# Substitutions in a minibinder against bacterial guanine deaminase

Target, bacterial guanine deaminase: MNNTAFTLKGNIIYSKGPKELVCIPNGYLVCEEGKVAGVYETLPEKYRQLPCTDHQDRIIIPGLVDLHTHAPQYAIRSLGMDMELLKWLEYNTFPEEAKYSDPEYATKAYSMFVNDLRKSATTRACIFGTIHVNGTEILMDLLERTGLKCKVGKVNMNRNCPEVLCEDSEQSLRDTKLWLESARIKYNNITPIITPRFLPSCTEDLLTELSVICRQED

Starting binder: GSDDIVKKLKKFLEKLADDDDDDDDDKVELEKLPNGDVDVIVLFGSKNNEKLWKKVAEKMKELYESS

A model of the two together, with the target as the first chain:
């Protein structure tokens, strides 16, 4: 629970709405309980007793939200850009994702991804891992240390994929349920989510059972 | 939509952070607030924050107007 209130002073740019950009040089951004209470040219009297961090002439802008990214594809991010989707998956994506069964590889590759994410303008992201619970937990451990608010999915996949990535349906469901329960207790900033790979890679039974789990977890 | 603006702005900011050798005047750095209490980032260079402010403001106006 965040009970702190504070102000930031600096050169602020933010979007007030569609096609409405506001630029406030030497302005004040007030935060209360983890939310922006307002942005002002002149700090209201009710906030003047709050701690103020003066960023002077530095530029303050909203953080960016990344709605969909695949962390295990980071190492191959430039390959296969001109291929058909299914061939790209077969030749590049699936062989790379299979490597994340190895904790050493997962640690090394996910560390590179998380380091770049941490340095970027992204402050919130929705991130897909692989079918591997252990590898996904390595990713979540690394992300938790950044302080970023991210949603992370253990991938489900039980058809139209290489055998090494093809899950047994019952095991996938069991792993997902246990992983969700554990991760929700372990992480403060990182939220586990259910992420079937995509419709062709999942049987209808798997998707149906995953949806049941979603309703129970609310 | 707003996702397109976000992608273009992200690319612009990444270029600013990578382009540290063309102009000796301005190595742009990007910092996030600790603990993630507020979803903002702070941009700054060592010398030309007024020039940086104008560049960032003009780019953001361009992106929001074209959408």
């Amino acid at each position: 629970m965040n009970n702190t209130a504070f102000t930031l002073k600096g050169n602020i740019i933010y979007s007030k709405g569609p096609k409405e950009l506001v630029c406030i040089p030497n302005g004040y951004l007030v935060c209360e309980e983890g939310k922006v209470a307002g942005v002002y040219e002149t700090l209201p009297e009710k906030y003047r007793q709050l701690p103020c961090t003066d960023h002077q002439d530095r530029i303050i802008i909203p953080g960016l939200v990344d709605l969909h990214t695949h962390a295990p594809q980071y190492a191959i991010r430039s390959l296969g850009m001109d291929m058909e989707l299914l061939k790209w998956l077969e030749y590049n994506t699936f062989p790379e994702e299979a490597k994340y069964s190895d904790p050493e590889y997962a640690t090394k590759a996910y560390s590179m991804f998380v380091n770049d994410l941490r340095k970027s303008a992204t402050t919130r992201a929705c991130i897909f891992g692989t079918i591997h619970v252990n590898g996904t937990e390595i990713l979540m451990d690394l992300l938790e240390r950044t302080g970023l608010k991210c949603k992370v999915g253990k991938v489900n996949m039980n058809r139209n994929c290489p055998e090494v990535l093809c899950e047994d349906s019952e095991q996938s469901l069991r792993d997902t349920k246990l992983w969700l329960e554990s991760a929700r207790i372990k992480y403060n900033n990182i939220t586990p989510i259910i992420t079937p790979r995509f419709l062709p890679s999942c049987t209808e039974d798997l998707l149906t059972e995953l949806s049941v789990i979603c309703r129970q977890e609310d | 939509g707003s996702d397109d603006i976000v992608k273009k702005l992200k690319k612009f900011l990444e270029k600013l952070a990578d382009d540290d050798d063309d102009d000796d005047d301005d190595k742009v750095e990007l910092e996030k607030l600790p603990n993630g209490d507020v979803d903002v980032i702070v941009l700054f260079g060592s010398k030309n924050n007024e020039k940086l402010w104008k560049k960032v403001a003009e780019k953001m106006k361009e992106l929001y107007e074209s959408s």

All structures and outcomes here were computed by a structure prediction model, and real binding may differ.

## The loops and neighbouring contacts

Round 1 tested D37->A + V42->S, and predicted affinity fell. Binder D37, in a loop, had hydrogen-bonded to target N2, whereas alanine only grazed target G34. On the binder's second strand, V42 had packed against target R58, which serine hardly reached. Binder E31 gained a salt bridge to R58, and binder G36 lost its backbone hydrogen bond to target K149. Either shortened side chain could have been responsible.

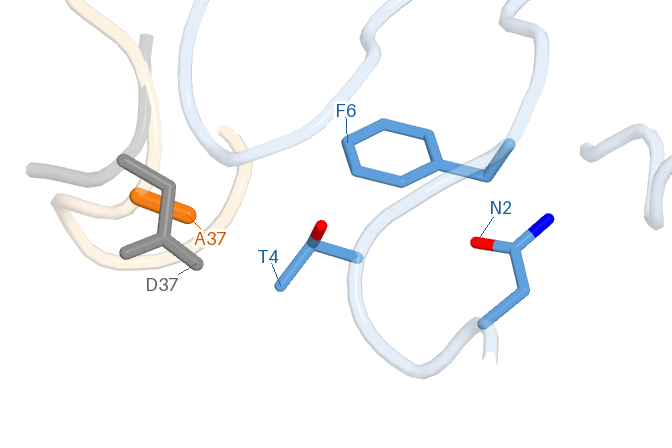
Binder D37->A near target N2, T4 and F6, with the old side chain gray, the new one orange and target residues blue. In every panel, a dashed line is a polar contact in that particular model; the text follows the consensus of the predictions, so the two can differ.

Round 2, N49->R + E65->D, was predicted to destabilize the complex severely. Binder N49, in the loop before the second helix, had rested on target D57 and hydrogen-bonded to it, while E65 in that helix had only brushed target K19. The variant had no reliable placement, so its contacts could not be read. Arginine complements aspartate in charge, but may have been too long for this spot.

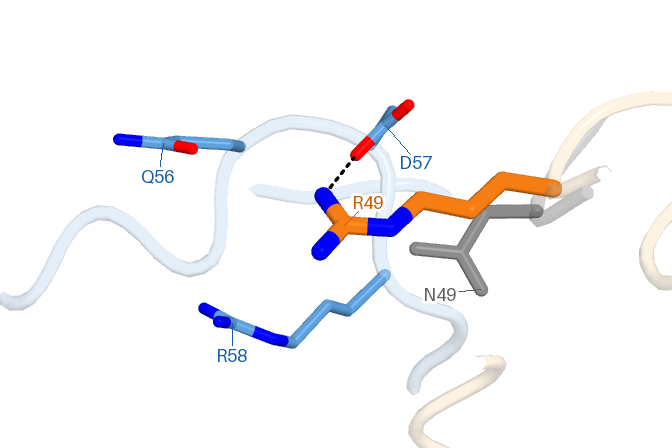
Binder N49->R beside target Q56, D57 and R58.

In round 3, K32->S + Y64->H was expected to reduce affinity sharply, leaving the binding mode uncertain. Binder K32 had reached from a loop to hydrogen-bond with the backbone of target L117, R118, S120 and T122, also packing on T123 and L148. Serine is too short to span such a site. Binder Y64, in the second helix, had lain against target S15 and L21, so either loss could have mattered.

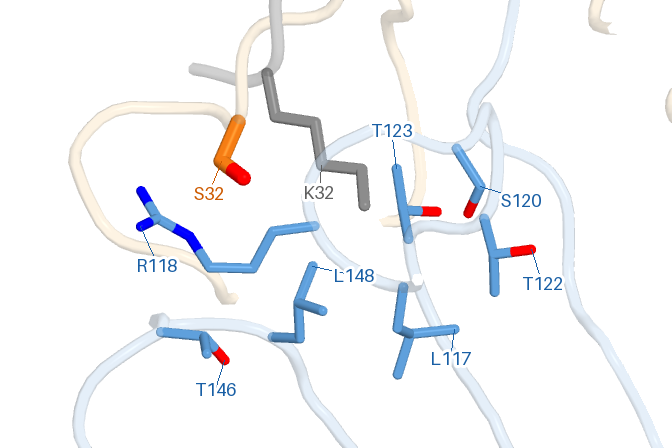
Binder K32->S among target L117, R118, S120, T122, T123 and L148.

## The second helix and second strand

With M60->Q in round 4, predicted affinity fell steeply. Binder M60 had packed from the second helix onto target I13 and L21, and the variant could not be positioned with confidence. Glutamine is about as long as methionine but ends in a polar amide, which suggested that this patch needed a nonpolar partner.

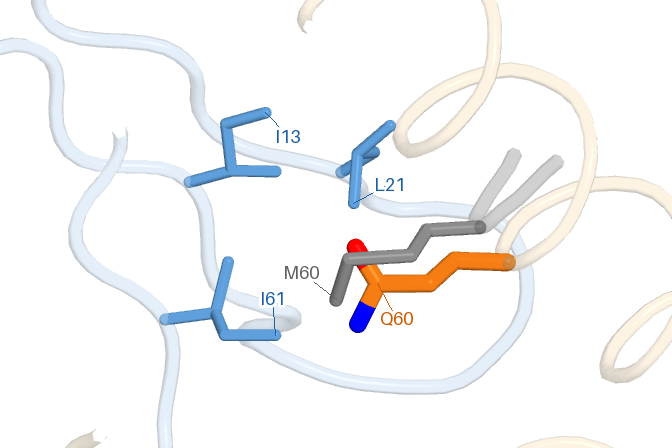
Binder M60->Q with target I13, L21 and I61.

Round 5 combined V40->K + V42->R and was predicted to destabilize the complex greatly. These valines on the binder's second strand had packed on target I60 and R58, respectively. No trustworthy arrangement emerged for the variant. A charge against isoleucine, repulsion between arginines and the loss of two strand-favoring residues were all plausible causes.

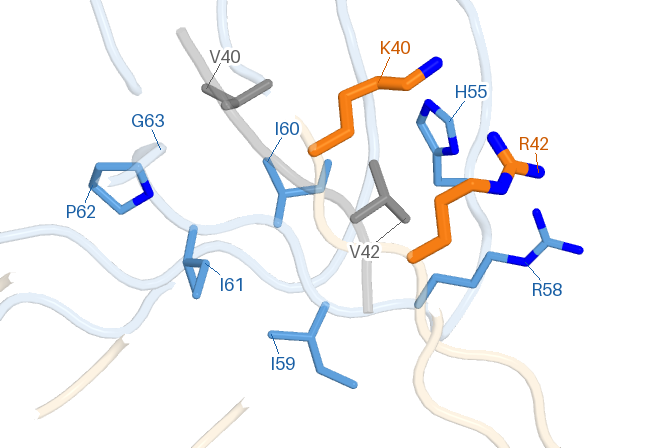
Binder V40->K + V42->R, overlaid on the parent's pose, with target H55 and R58 through G63.

A large drop in predicted affinity followed L52->Q + E65->P in round 6. Binder L52, in the second helix, had covered target I59, while E65 had made only glancing contact with target K19. The variant's position was unresolved. Glutamine may have spoiled the hydrophobic contact, or proline may have disturbed the end of the helix.

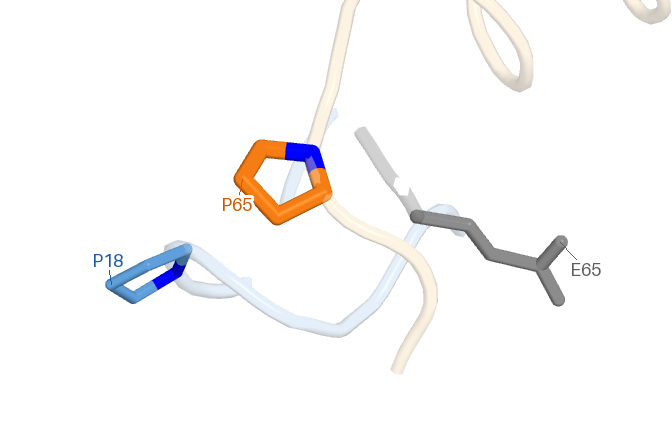
Binder E65->P near target P18.

L43->D, in round 7, was expected to reduce affinity drastically. Binder L43 had paired its backbone with target I59 and packed against the same residue. Aspartate retains the backbone groups, yet no convincing complex formed in the model. Its charge and poor fit to strand geometry probably undermined the pairing.

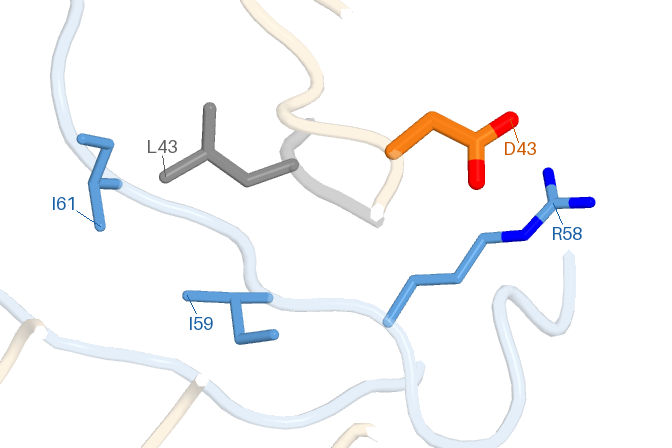
Binder L43->D, overlaid on the parent's pose, beside target R58, I59 and I61.

Round 8 tried Y64->E, and predicted affinity plunged, with no dependable binding mode. The binder's tyrosine ring had covered target S15 and L21, a broad contact that a flexible, charged glutamate would struggle to replace. This single substitution showed that position 64 was sensitive by itself, though it could not apportion the loss in round 3.

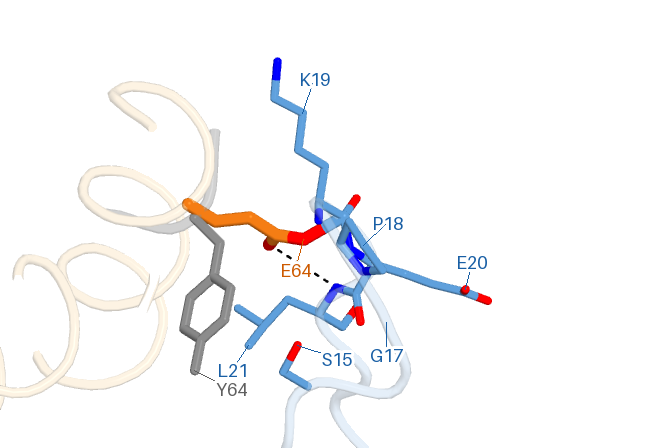
Binder Y64->E near target S15 and G17 through L21.

## Loop and helix contacts

In round 9, D37->E was predicted to stabilize the complex. The binder loop traded aspartate's hydrogen bond with target N2 for glutamate's packing against target F6. The extra methylene probably helped it reach the ring, which alanine had not done. Binder G36 again lost its bond to target K149, so that bond appeared dispensable. This variant became the parent sequence.

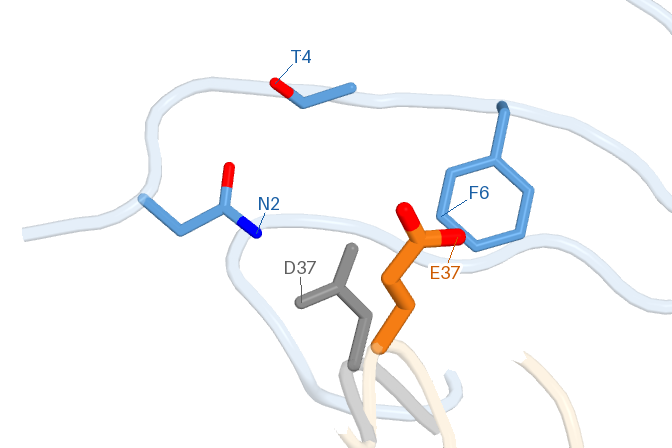
Binder D37->E near target N2, T4 and F6.

Round 10 paired N49->R + V56->Y, which was expected to reduce affinity greatly. Binder N49 had hydrogen-bonded to target D57, and V56 in the second helix had lightly touched target I13 and I59. The model could not settle on a placement, and tyrosine may have crowded the helix face. Arginine at 49 had now accompanied two large losses, making it suspect, although it was never tested alone.

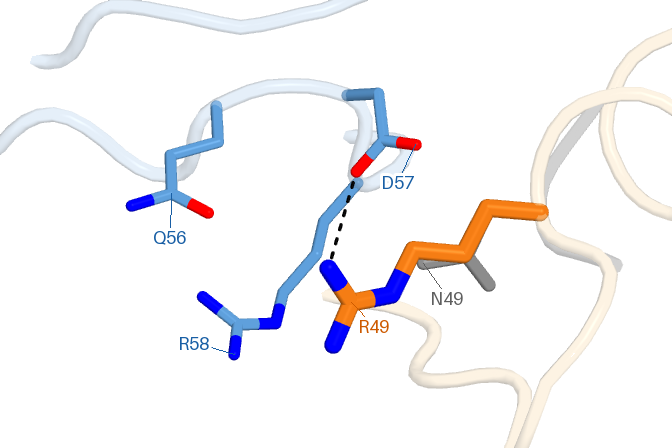
Binder N49->R with target Q56, D57 and R58.

Predicted affinity rose with K10->R + W53->F in round 11. In the binder's first helix, arginine kept lysine's packing on target L64 and exchanged a salt bridge with target D66 for a hydrogen bond to target T122. In the second helix, phenylalanine retained tryptophan's contacts with target N11, I13, P25 and I59 but gave up I12 and C23. Binder K32 also stopped packing on target T123. The new hydrogen bond or an easier fit for the smaller ring might have explained the gain, and both substitutions entered the parent sequence.

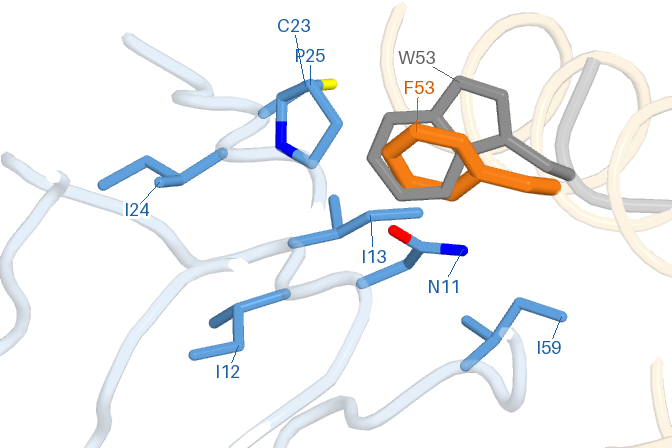
Binder W53->F among target N11, I12, I13, C23, P25 and I59.

Round 12, K32->H + L43->N, was predicted to destabilize the complex heavily, and no credible pose remained. Histidine lacks the reach and the ammonium group with which binder K32 had engaged the target backbone at L117, R118, S120 and T122. Asparagine put a polar side chain where binder L43 had paired with target I59. Since it carries no charge, any problem it shared with aspartate was more likely polarity or weak strand preference.

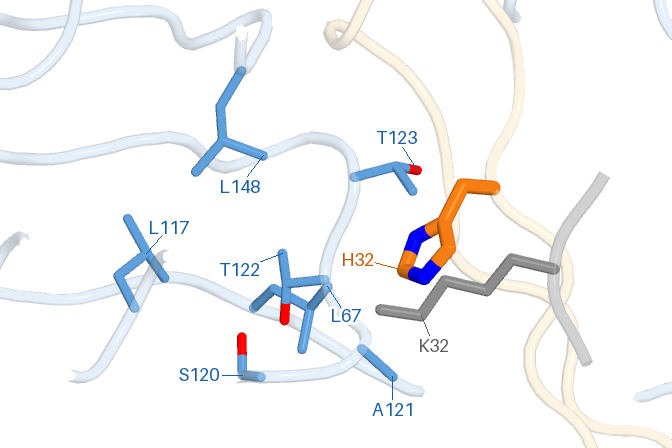
Binder K32->H near target L117, S120, T122, T123 and L148.

A17->L + E65->V, in round 13, was expected to enhance affinity. Position 17 in the binder's first helix had no consistent target contact before or after. Binder V65 skimmed target K19, E20 and L21, where glutamate had skimmed only K19, and binder G36 gained a backbone hydrogen bond with target G147. These contacts explained little, and leucine may have helped through the binder's own packing. Both substitutions were carried into the parent sequence.

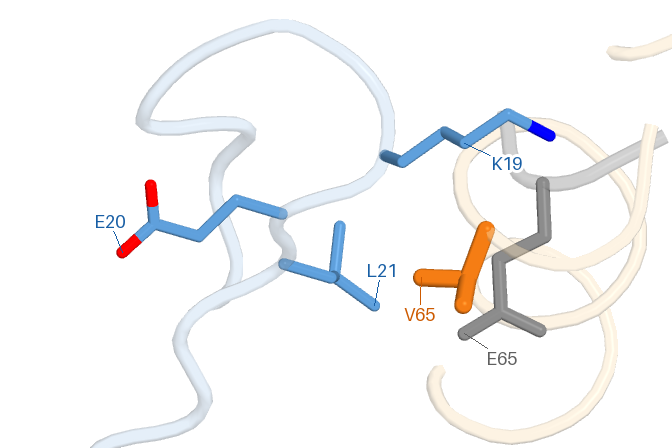
Binder E65->V beside target K19, E20 and L21.

## The binder's strands

Round 14 introduced I41->F, and predicted affinity fell. On the second strand, phenylalanine kept isoleucine's backbone pairing with target I61 and its packing on I61 and A121, while adding target P62 and G63. Binder V40 also gained contact with I61. However, binder L13, D39 and N49 lost their packing on target I61, T123 and I59, respectively. The larger ring seemed to win contacts at its neighbours' expense.

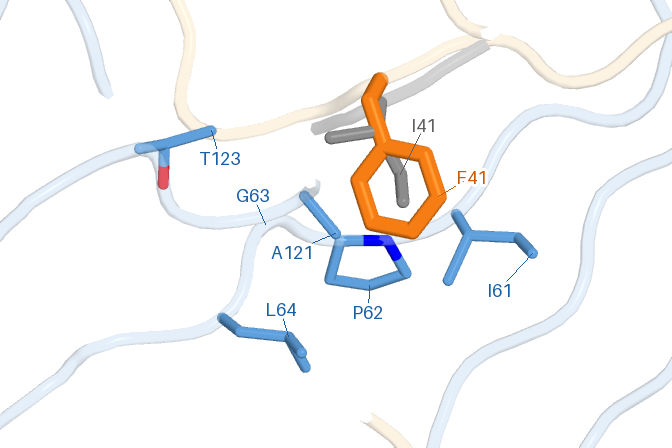
Binder I41->F among target I61, P62, G63, L64, A121 and T123.

In round 15, E31->D left predicted affinity essentially unchanged. Binder E31, on the first strand, had by then formed a salt bridge with target R58, which the shorter aspartate scarcely reached. The bridge apparently contributed little, as is common for exposed ion pairs. The parent sequence kept its glutamate.

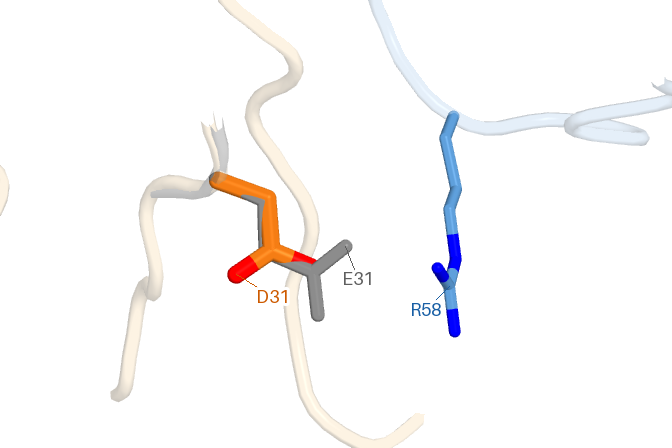
Binder E31->D beside target R58.

## The resulting interface

The best design came from round 13 and carried K10->R + A17->L + D37->E + W53->F + E65->V. Its predicted affinity was far above that of the start, and its interface was modelled with confidence.

Final binder: GSDDIVKKLRKFLEKLLDDDDDDDDDKVELEKLPNGEVDVIVLFGSKNNEKLFKKVAEKMKELYVSS

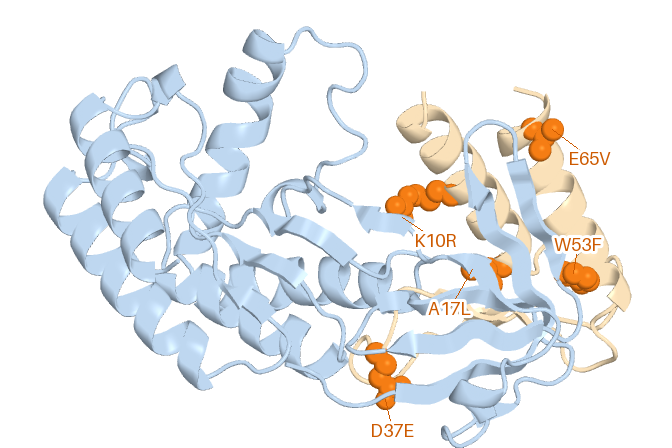
The whole final complex, with the target pale blue, the binder pale orange and side chains that differ from the start as orange spheres.

The predictions favored a binder whose D39, I41 and L43 paired their backbones with target G63, I61 and I59. Nonpolar, strand-compatible side chains suited binder positions 40 to 43, with isoleucine preferred over phenylalanine at 41. They also favored a largely hydrophobic second helix, with binder L52, F53, V56, M60 and Y64 covering target I59, I13 and L21. Single substitutions gave the clearest support to leucine at 43, methionine at 60 and tyrosine at 64, where polar or charged replacements caused large predicted losses.

Around this core, the model favored glutamate at binder position 37, long enough to reach target F6. Lysine at 32, bonding to the target backbone, and asparagine at 49, against target D57, looked worth keeping, although each was only replaced alongside another residue. R10 with F53, and L17 with V65, were favored as pairs. The predictions argued against polar side chains on the hydrophobic faces, extra bulk at 41, and choosing residues merely for charge pairing with the target.